# Fitting a nanobody to a DUF3224 protein

A surface that mixes oily and charged side chains poses a problem for any binder. Covering nonpolar groups releases water and is usually favorable, but covering a charge is costly unless a partner replaces the water it loses. Our target, a DUF3224 domain-containing protein from Actinophytocola sp., presents this mixture on a face built mostly of β-strands.

Target sequence: MSTKLVASGTFEIGEWDEEVFDDGAGARLGRTRLTKTFAGDLEATSVVHMLAVSVPVDGDLQGVAYVAVERVTGTLGGRTGGFVLTHVAGEAHGMKVAVVPGSGTGDLRGITGECTLVRHANGSHTYAFDYAY

Starting nanobody (VHH): EVQLVESGGGTVQPGGSLRLSCEVSGTFLRIDTMGWDRQAPGKQRELVATIDRDGDTNYADSVKGRFAISRDKDKNTVYLEMNNLKPEDTAVYYCDVERGFFNWPYYGRSWGQGTQVTVSS

In silico complex, binder last:
Amino acid sequence: MSTKLVASGTFEIGEWDEEVFDDGAGARLGRTRLTKTFAGDLEATSVVHMLAVSVPVDGDLQGVAYVAVERVTGTLGGRTGGFVLTHVAGEAHGMKVAVVPGSGTGDLRGITGECTLVRHANGSHTYAFDYAY
Amino acid sequence: EVQLVESGGGTVQPGGSLRLSCEVSGTFLRIDTMGWDRQAPGKQRELVATIDRDGDTNYADSVKGRFAISRDKDKNTVYLEMNNLKPEDTAVYYCDVERGFFNWPYYGRSWGQGTQVTVSS
């Protein structure tokens, strides 16, 4: 019925601005704004706004959860426009990155989908995007 | 905002020694790898030394055996002991840090403003 589409490629992180905003007992809360440039089937840029939590683990501070919104602008499979991703990540359930339904613009109107993001041991980043209209 | 404050640079004669230090503050993310880069006039920036969370070190061939990197995890501080300095070690030395999330593909890398090391007679 609906056509399932797949896109893959790489991304690079550009600007990275972080700030601690709550350094309370037991946990440290921060926010990060970062930019991404996508190559491959998605040719786009994005801005990520993230809120994150770090906790002490064995005397070391470890990031254990984050939420984010990410506005993507560019071309996906020949269609030009934009969309918004949400990120929810926690140790108990892993990372979920999904399109906000209704956020598509231009030729990307009606887009839905989910995205997998991976940082490899050599420091490179890849994505796999499963999407539909 | 993440801040990296280098100190310990200066001018020394060939064969001399210097100790650089760099204190990192303002991050909420786990610091993974700390290190030093350098850039001499007219040259590309090059990696000098790194130290990871486990204390494993790596050195450029040109400094191996003369430089020693160490870190104090409690103070988020990295050090570079530079011995038997040579004129070719003259450069601006930059502290660098990589930090991020343990299980997610988000790591940020930052550099300090640098500290000058000059080796001259």

Residues are numbered sequentially along each chain, without an antibody numbering scheme. All structures and changes in binding here come from computation, and none is a measurement. Each mutant is compared with the parent, meaning the best design up to that point.

At the start, the binder's CDR1 loop lies near target Trp16, Glu18 and Arg28. Its CDR3 loop spreads across target Met50, Tyr66 and Met95 to Arg119, while CDR2 reaches target Asp60.

## F28R and Y107F

Replacing Phe28 with arginine and Tyr107 with phenylalanine is predicted to loosen the binder's hold. In the parent, CDR1 residue Phe28 rests against target Val20, Arg28, Gly30, Arg31 and Ala52, and CDR3 residue Tyr107 touches target Arg119. The mutant cannot be placed reliably, so its contacts are unknown and neither replacement can be singled out.

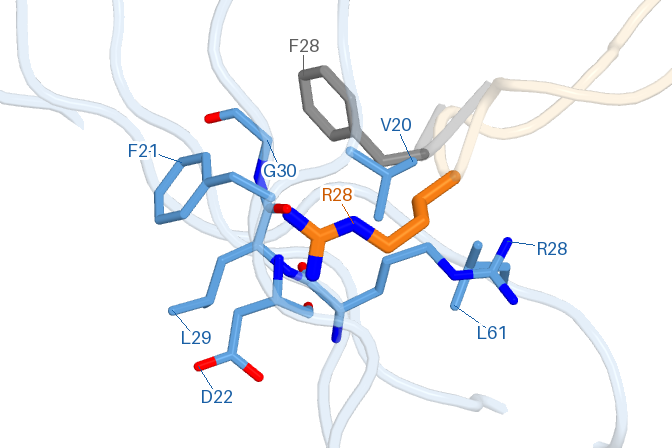
F28R near target Val20, Arg28 and Gly30, with the mutant laid onto the parent's pose; the old side chain is gray, the new one orange and target residues blue. In every panel, a dashed line is a polar contact in that particular model; the description keeps to bonds found in a majority of the models.

## R99P

Relative to the parent, R99P is expected to make a far poorer binder. Arg99 in CDR3 forms a salt bridge with target Glu18. Proline has no charge and also restricts the backbone. Either could matter, but the mutant has no dependable modelled position to inspect.

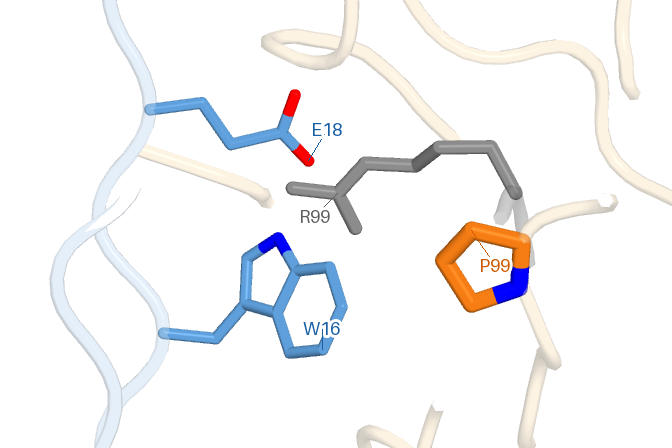
R99P with target Trp16 and Glu18.

## F28R

The prediction for F28R alone is a large loss. Again the placement is uncertain. A plausible reading is that a flexible cation suits a site bordered by target Arg28 and Arg31 much less well than a neutral ring does. The parent stays as it is.

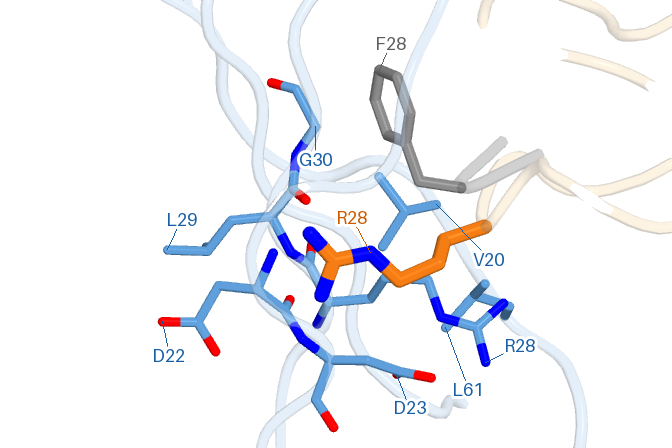
F28R, laid onto the parent's pose, near target Val20, Arg28 and Gly30.

## F28H

With F28H, the predicted hold is about as tight as before. Histidine keeps the backbone hydrogen bonds to target Glu18 and Ser54 and lies against Glu18, Arg28 and Gly30, though it gives up Val20, Arg31 and Ala52. This suggests that a flat ring serves here even when it is smaller and more polar. With no gain, Phe28 stays.

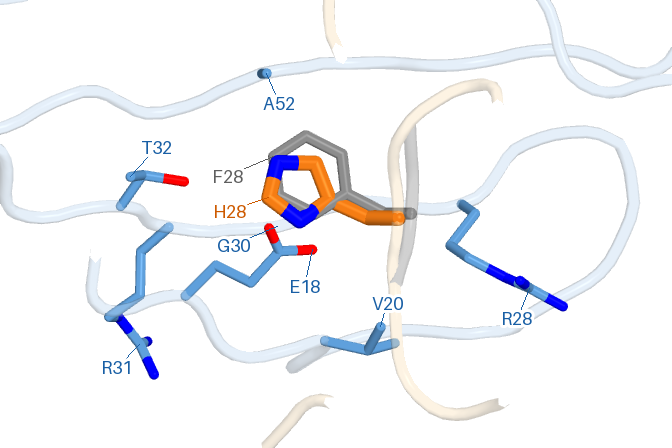
F28H among target Glu18, Val20, Arg28 and Gly30.

## Y106F and G108V

Together, Y106F and G108V make a better predicted binder. Both sit in CDR3. Phe106 retains the tyrosine's contacts with target Ile13, Trp16, Leu34, Met50 and Tyr66, while losing His87 and a hydrogen bond to Lys36. Gly108 only grazes target Trp16, whereas valine rests against it.

Removing a hydroxyl from largely nonpolar surroundings could help, as could covering more of the tryptophan, but we cannot divide the credit. This mutant becomes the parent.

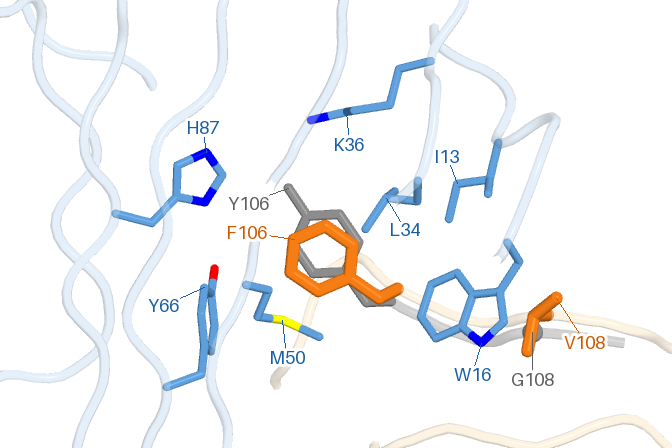
Y106F and G108V with target Ile13, Trp16, Leu34, Lys36, Met50 and Tyr66.

## T27Q

For T27Q, the computed result is a large loss. Thr27 in CDR1 hydrogen-bonds to target Glu18 and, through the backbone, to target Arg28. Glutamine can also form hydrogen bonds, but its polar group sits farther out and may not suit the spacing. No trustworthy model of the complex is available to check this.

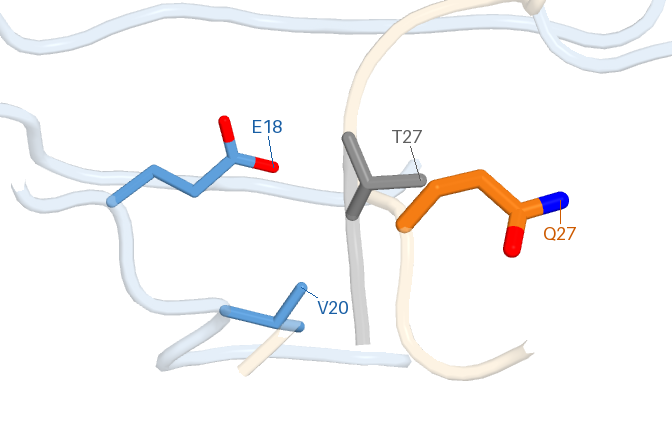
T27Q beside target Glu18 and Val20.

## T27Y and P105L

Combining T27Y with P105L leaves the predicted hold far looser. Tyrosine puts a bulky ring where Thr27 meets target Glu18. Leucine removes the backbone constraint of Pro105, which in CDR3 contacts target Met95 and Leu117. The mutant's position is unresolved, and either replacement could be responsible.

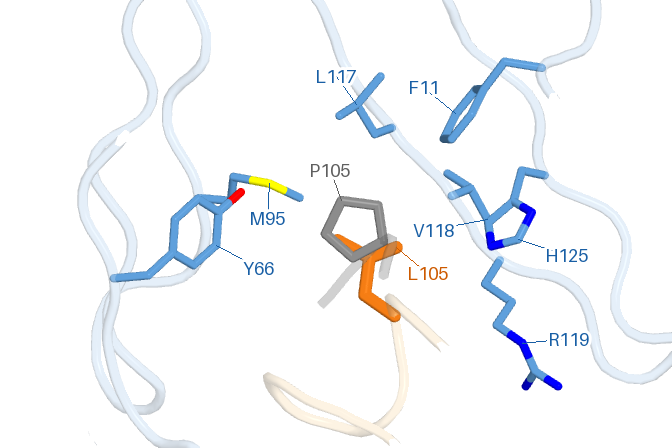
P105L among target Phe11, Met95, Leu117 and Arg119.

## R99I

Compared with the parent, R99I is predicted to bind far more weakly, and it too lacks a reliable placement. Isoleucine restricts the backbone less than proline, yet is equally unable to form a salt bridge with target Glu18. That shared inability points to the charge pair as the likely value of Arg99.

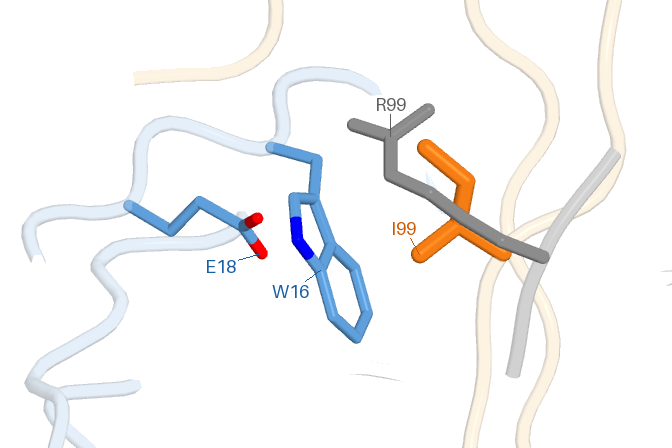
R99I with target Trp16 and Glu18.

## F102G

The computed verdict on F102G is a gain. Phe102 in CDR3 has no consistent contact with the target, while Gly102 makes a backbone hydrogen bond to target Arg119. Neighboring Phe101 also shifts, leaving target Ser54 and Leu61 for Met50, Ala52 and Val53. Glycine permits backbone angles that other residues disfavor, so it may let the loop settle more comfortably. It is carried into the new parent.

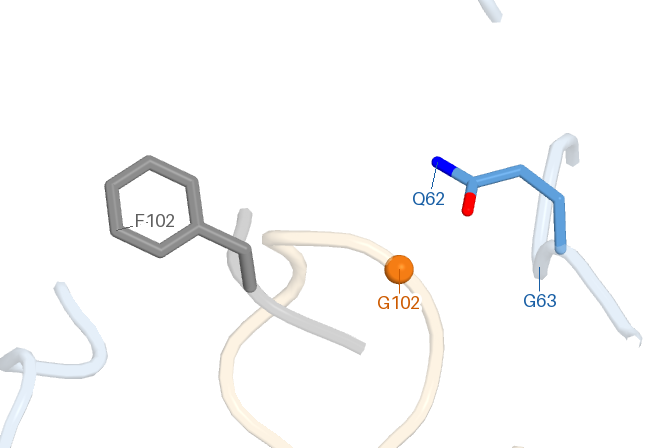
F102G near target Gln62 and Gly63, with the old binder laid onto the new pose.

## R30N and F101A

Introducing R30N and F101A loosens the predicted hold greatly. In CDR1, Asn30 touches target Leu61 just as arginine does. The ring of Phe101, however, covers target Met50, Ala52, Val53, Gly63, Ala65 and Tyr66, and alanine reaches only Met50. Binder Thr27 also loses its hydrogen bonds. Lost nonpolar coverage is the natural suspect, although R30N may contribute.

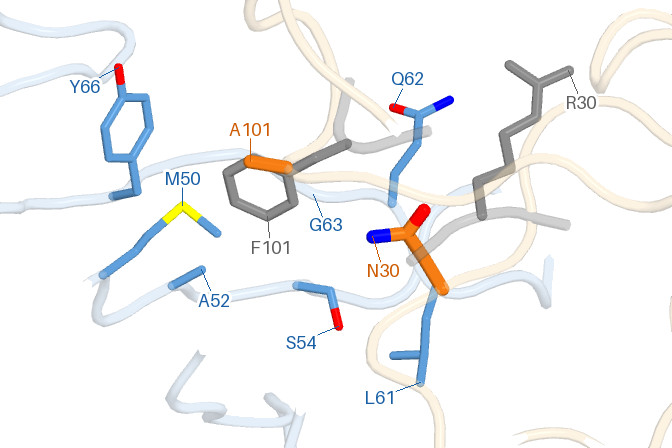
F101A and R30N with target Met50, Ala52, Leu61, Gly63 and Tyr66.

## F28I and P105L

The mutant carrying F28I and P105L is expected to be a far poorer binder. Isoleucine is nonpolar, but its branched shape differs from the flat ring that lies over target Gly30. Leucine again displaces the proline beside target Met95 and Leu117. With no credible placement and neither replacement tested alone, the cause remains open.

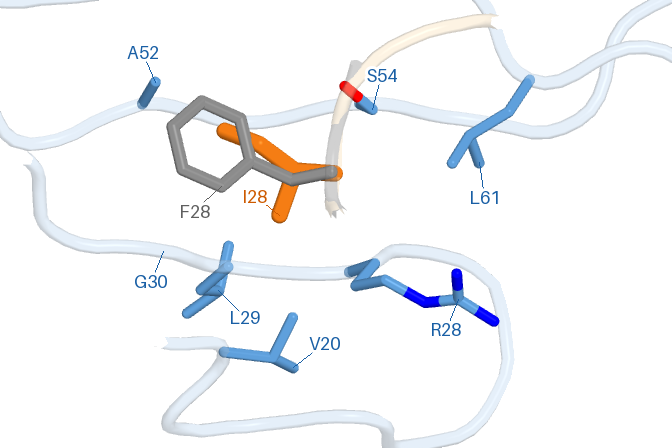
F28I near target Val20, Arg28, Gly30 and Ala52.

## L29F and R53H

For L29F with R53H, the prediction is a large loss. Leu29 in CDR1 touches target Trp16, and phenylalanine extends this to Glu18, Thr32 and Met50. Meanwhile, binder Phe28 loses its backbone hydrogen bond to target Ser54. In CDR2, His53 trades arginine's salt bridge with target Asp60 for a hydrogen bond. Either a disturbed CDR1 or the missing charge pair could be costly.

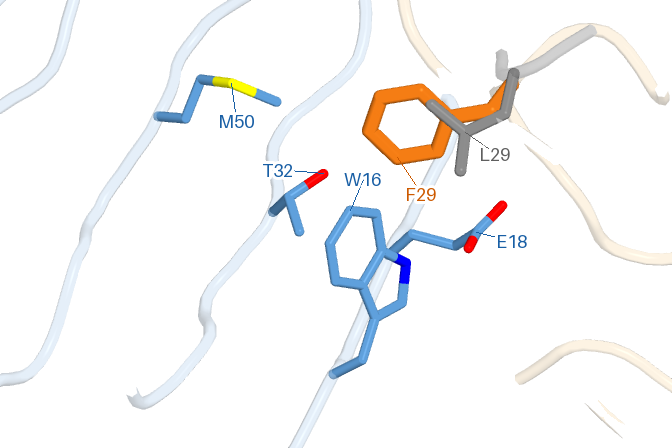
L29F with target Trp16, Glu18, Thr32 and Met50.

## L29F and F101L

Pairing L29F with F101L gives a far looser predicted hold. Phe29 again reaches beyond target Trp16 to Glu18 and Met50, and binder Thr27 loses its backbone hydrogen bond to target Arg28. Leu101 keeps much of the ring's footprint but misses target Val53 and Ala65. This pair cannot tell us whether leucine alone would serve at position 101.

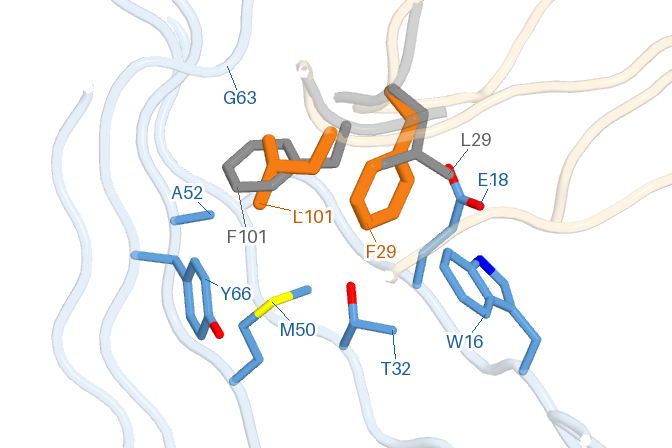
F101L and L29F with target Trp16, Glu18, Met50, Ala52 and Tyr66.

## L29F

On its own, L29F makes a far poorer predicted binder, so it could account for both preceding losses. The ring adds target Glu18 and Met50 to the Trp16 contact, but in CDR3, Gly102 loses its hydrogen bond to target Arg119 and Trp104 loses one to the backbone of target Gly63. The larger side chain may crowd the interface. Touching more of a target need not mean fitting it better.

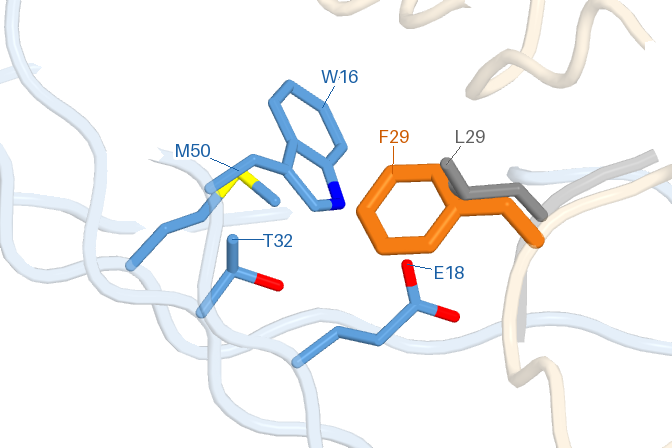
L29F beside target Trp16, Glu18, Thr32 and Met50.

## Y107Q

The modelled outcome of Y107Q is a loss. In the current parent, Tyr107 lies against target Arg119 and Gly123 and makes a backbone hydrogen bond with His125. Glutamine retains only the Arg119 contact, and binder Val108 loses touch with target Ile13. Binder Trp104 and Phe106 gain backbone hydrogen bonds to Arg119, but these and the neutral amide apparently offer too little in exchange.

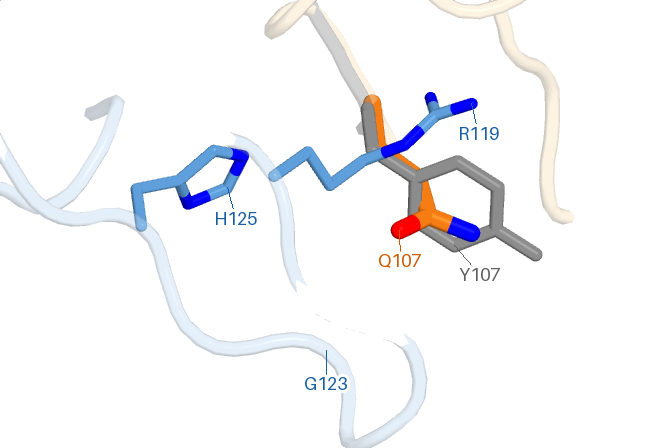
Y107Q with target Arg119, Gly123 and His125.

## F28E

With F28E, the computed hold becomes far looser. Glutamate forms a salt bridge with target Arg28, but it also sits close to the like charge of target Glu18 and abandons the ring's contacts with Gly30, Arg31, Thr32 and Ala52. Repulsion and lost coverage probably outweigh the new pairing. Neither charge has fared well at this position.

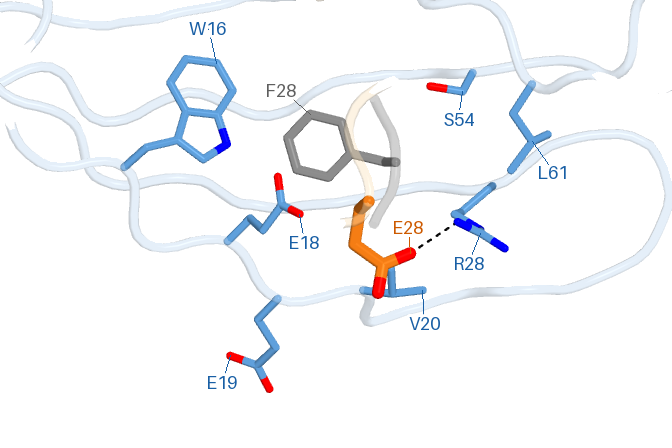
F28E among target Glu18, Val20, Arg28 and Ser54.

## F101V

Relative to the parent, F101V is predicted to be a far weaker binder. Valine still touches target Met50 and Tyr66 but no longer reaches Ala52, Val53, Gly63 or Ala65, and binder Gly102 loses its hydrogen bond to target Arg119. This single replacement supports the idea that the patch needs a broad side chain as well as a nonpolar one.

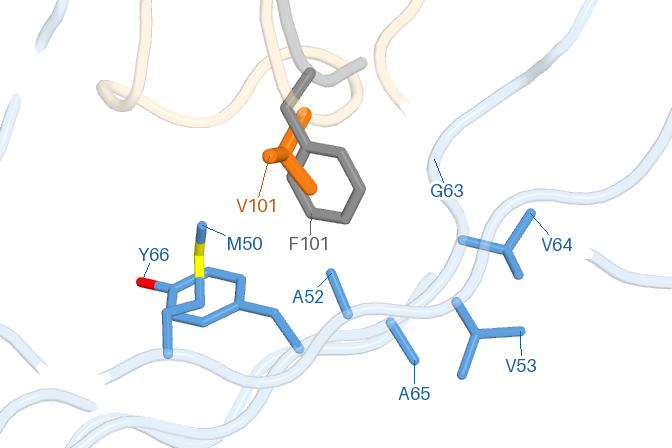
F101V with target Met50, Ala52, Val53, Gly63, Ala65 and Tyr66.

## Y107D

The prediction for Y107D is a gain. Like glutamine, aspartate gives up target Gly123 and stays against Arg119, but it also forms a salt bridge with that arginine and hydrogen-bonds to target His125. Some hydrogen bonds lapse elsewhere, including that of binder Gly102 to Arg119. The contrast with glutamine suggests that complementary charge supplies the benefit, and Asp107 is kept.

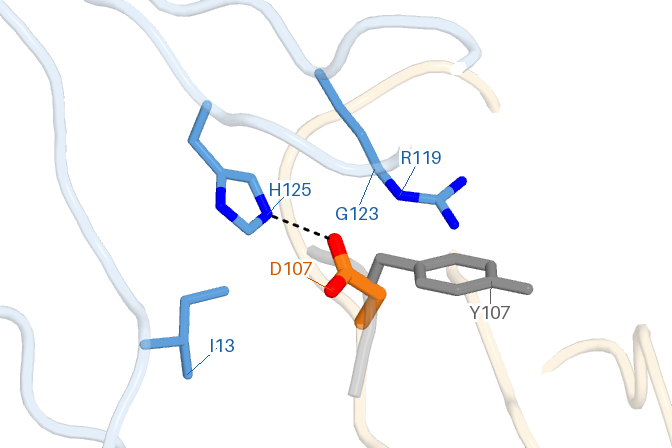
Y107D with target Ile13, Arg119, Gly123 and His125.

## The resulting design

The best design overall carries F102G, Y106F, Y107D and G108V, all in CDR3. It is predicted to bind far better than the starting nanobody, and its interface is modelled with confidence.

Final sequence: EVQLVESGGGTVQPGGSLRLSCEVSGTFLRIDTMGWDRQAPGKQRELVATIDRDGDTNYADSVKGRFAISRDKDKNTVYLEMNNLKPEDTAVYYCDVERGFGNWPFDVRSWGQGTQVTVSS

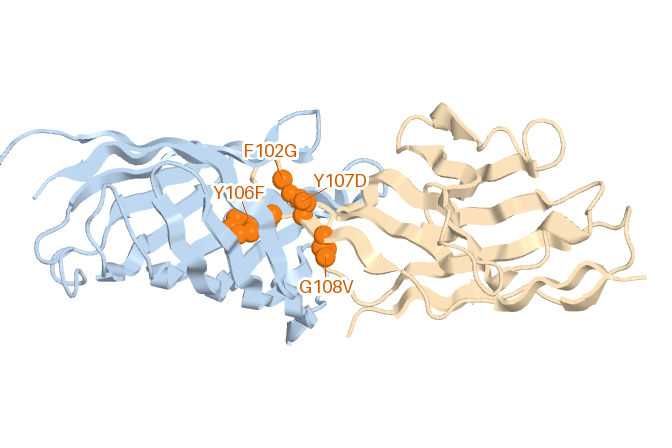
The whole final complex, with the target pale blue, the binder pale orange and side chains that differ from the start as orange spheres.

## What this target wants from a binder

The predictions favor broad nonpolar coverage of the strands. Binder Phe101 covers the patch around target Met50, Ala52 and Tyr66, while Phe106 and Val108, favored as a pair, meet target Trp16. Binder Trp104 and Pro105 extend the coverage around target Met95, though the former is never varied and the latter never alone. At position 102, glycine is preferred to a ring with nothing steady to touch.

In CDR1, the models favor a flat, uncharged ring at position 28, either phenylalanine or histidine, flanked by the short polar Thr27 and the moderately sized Leu29. They also favor giving the target's charges opposite partners: binder Arg99 for target Glu18, and binder Asp107 for target Arg119. Binder Arg53 pairs similarly with target Asp60, although its contribution is not isolated.

On this computed evidence, avoid a longer side chain at binder position 27, a charge at 28, a bulky ring at 29, loss of the positive charge at 99, a small side chain at 101 and a neutral amide at 107.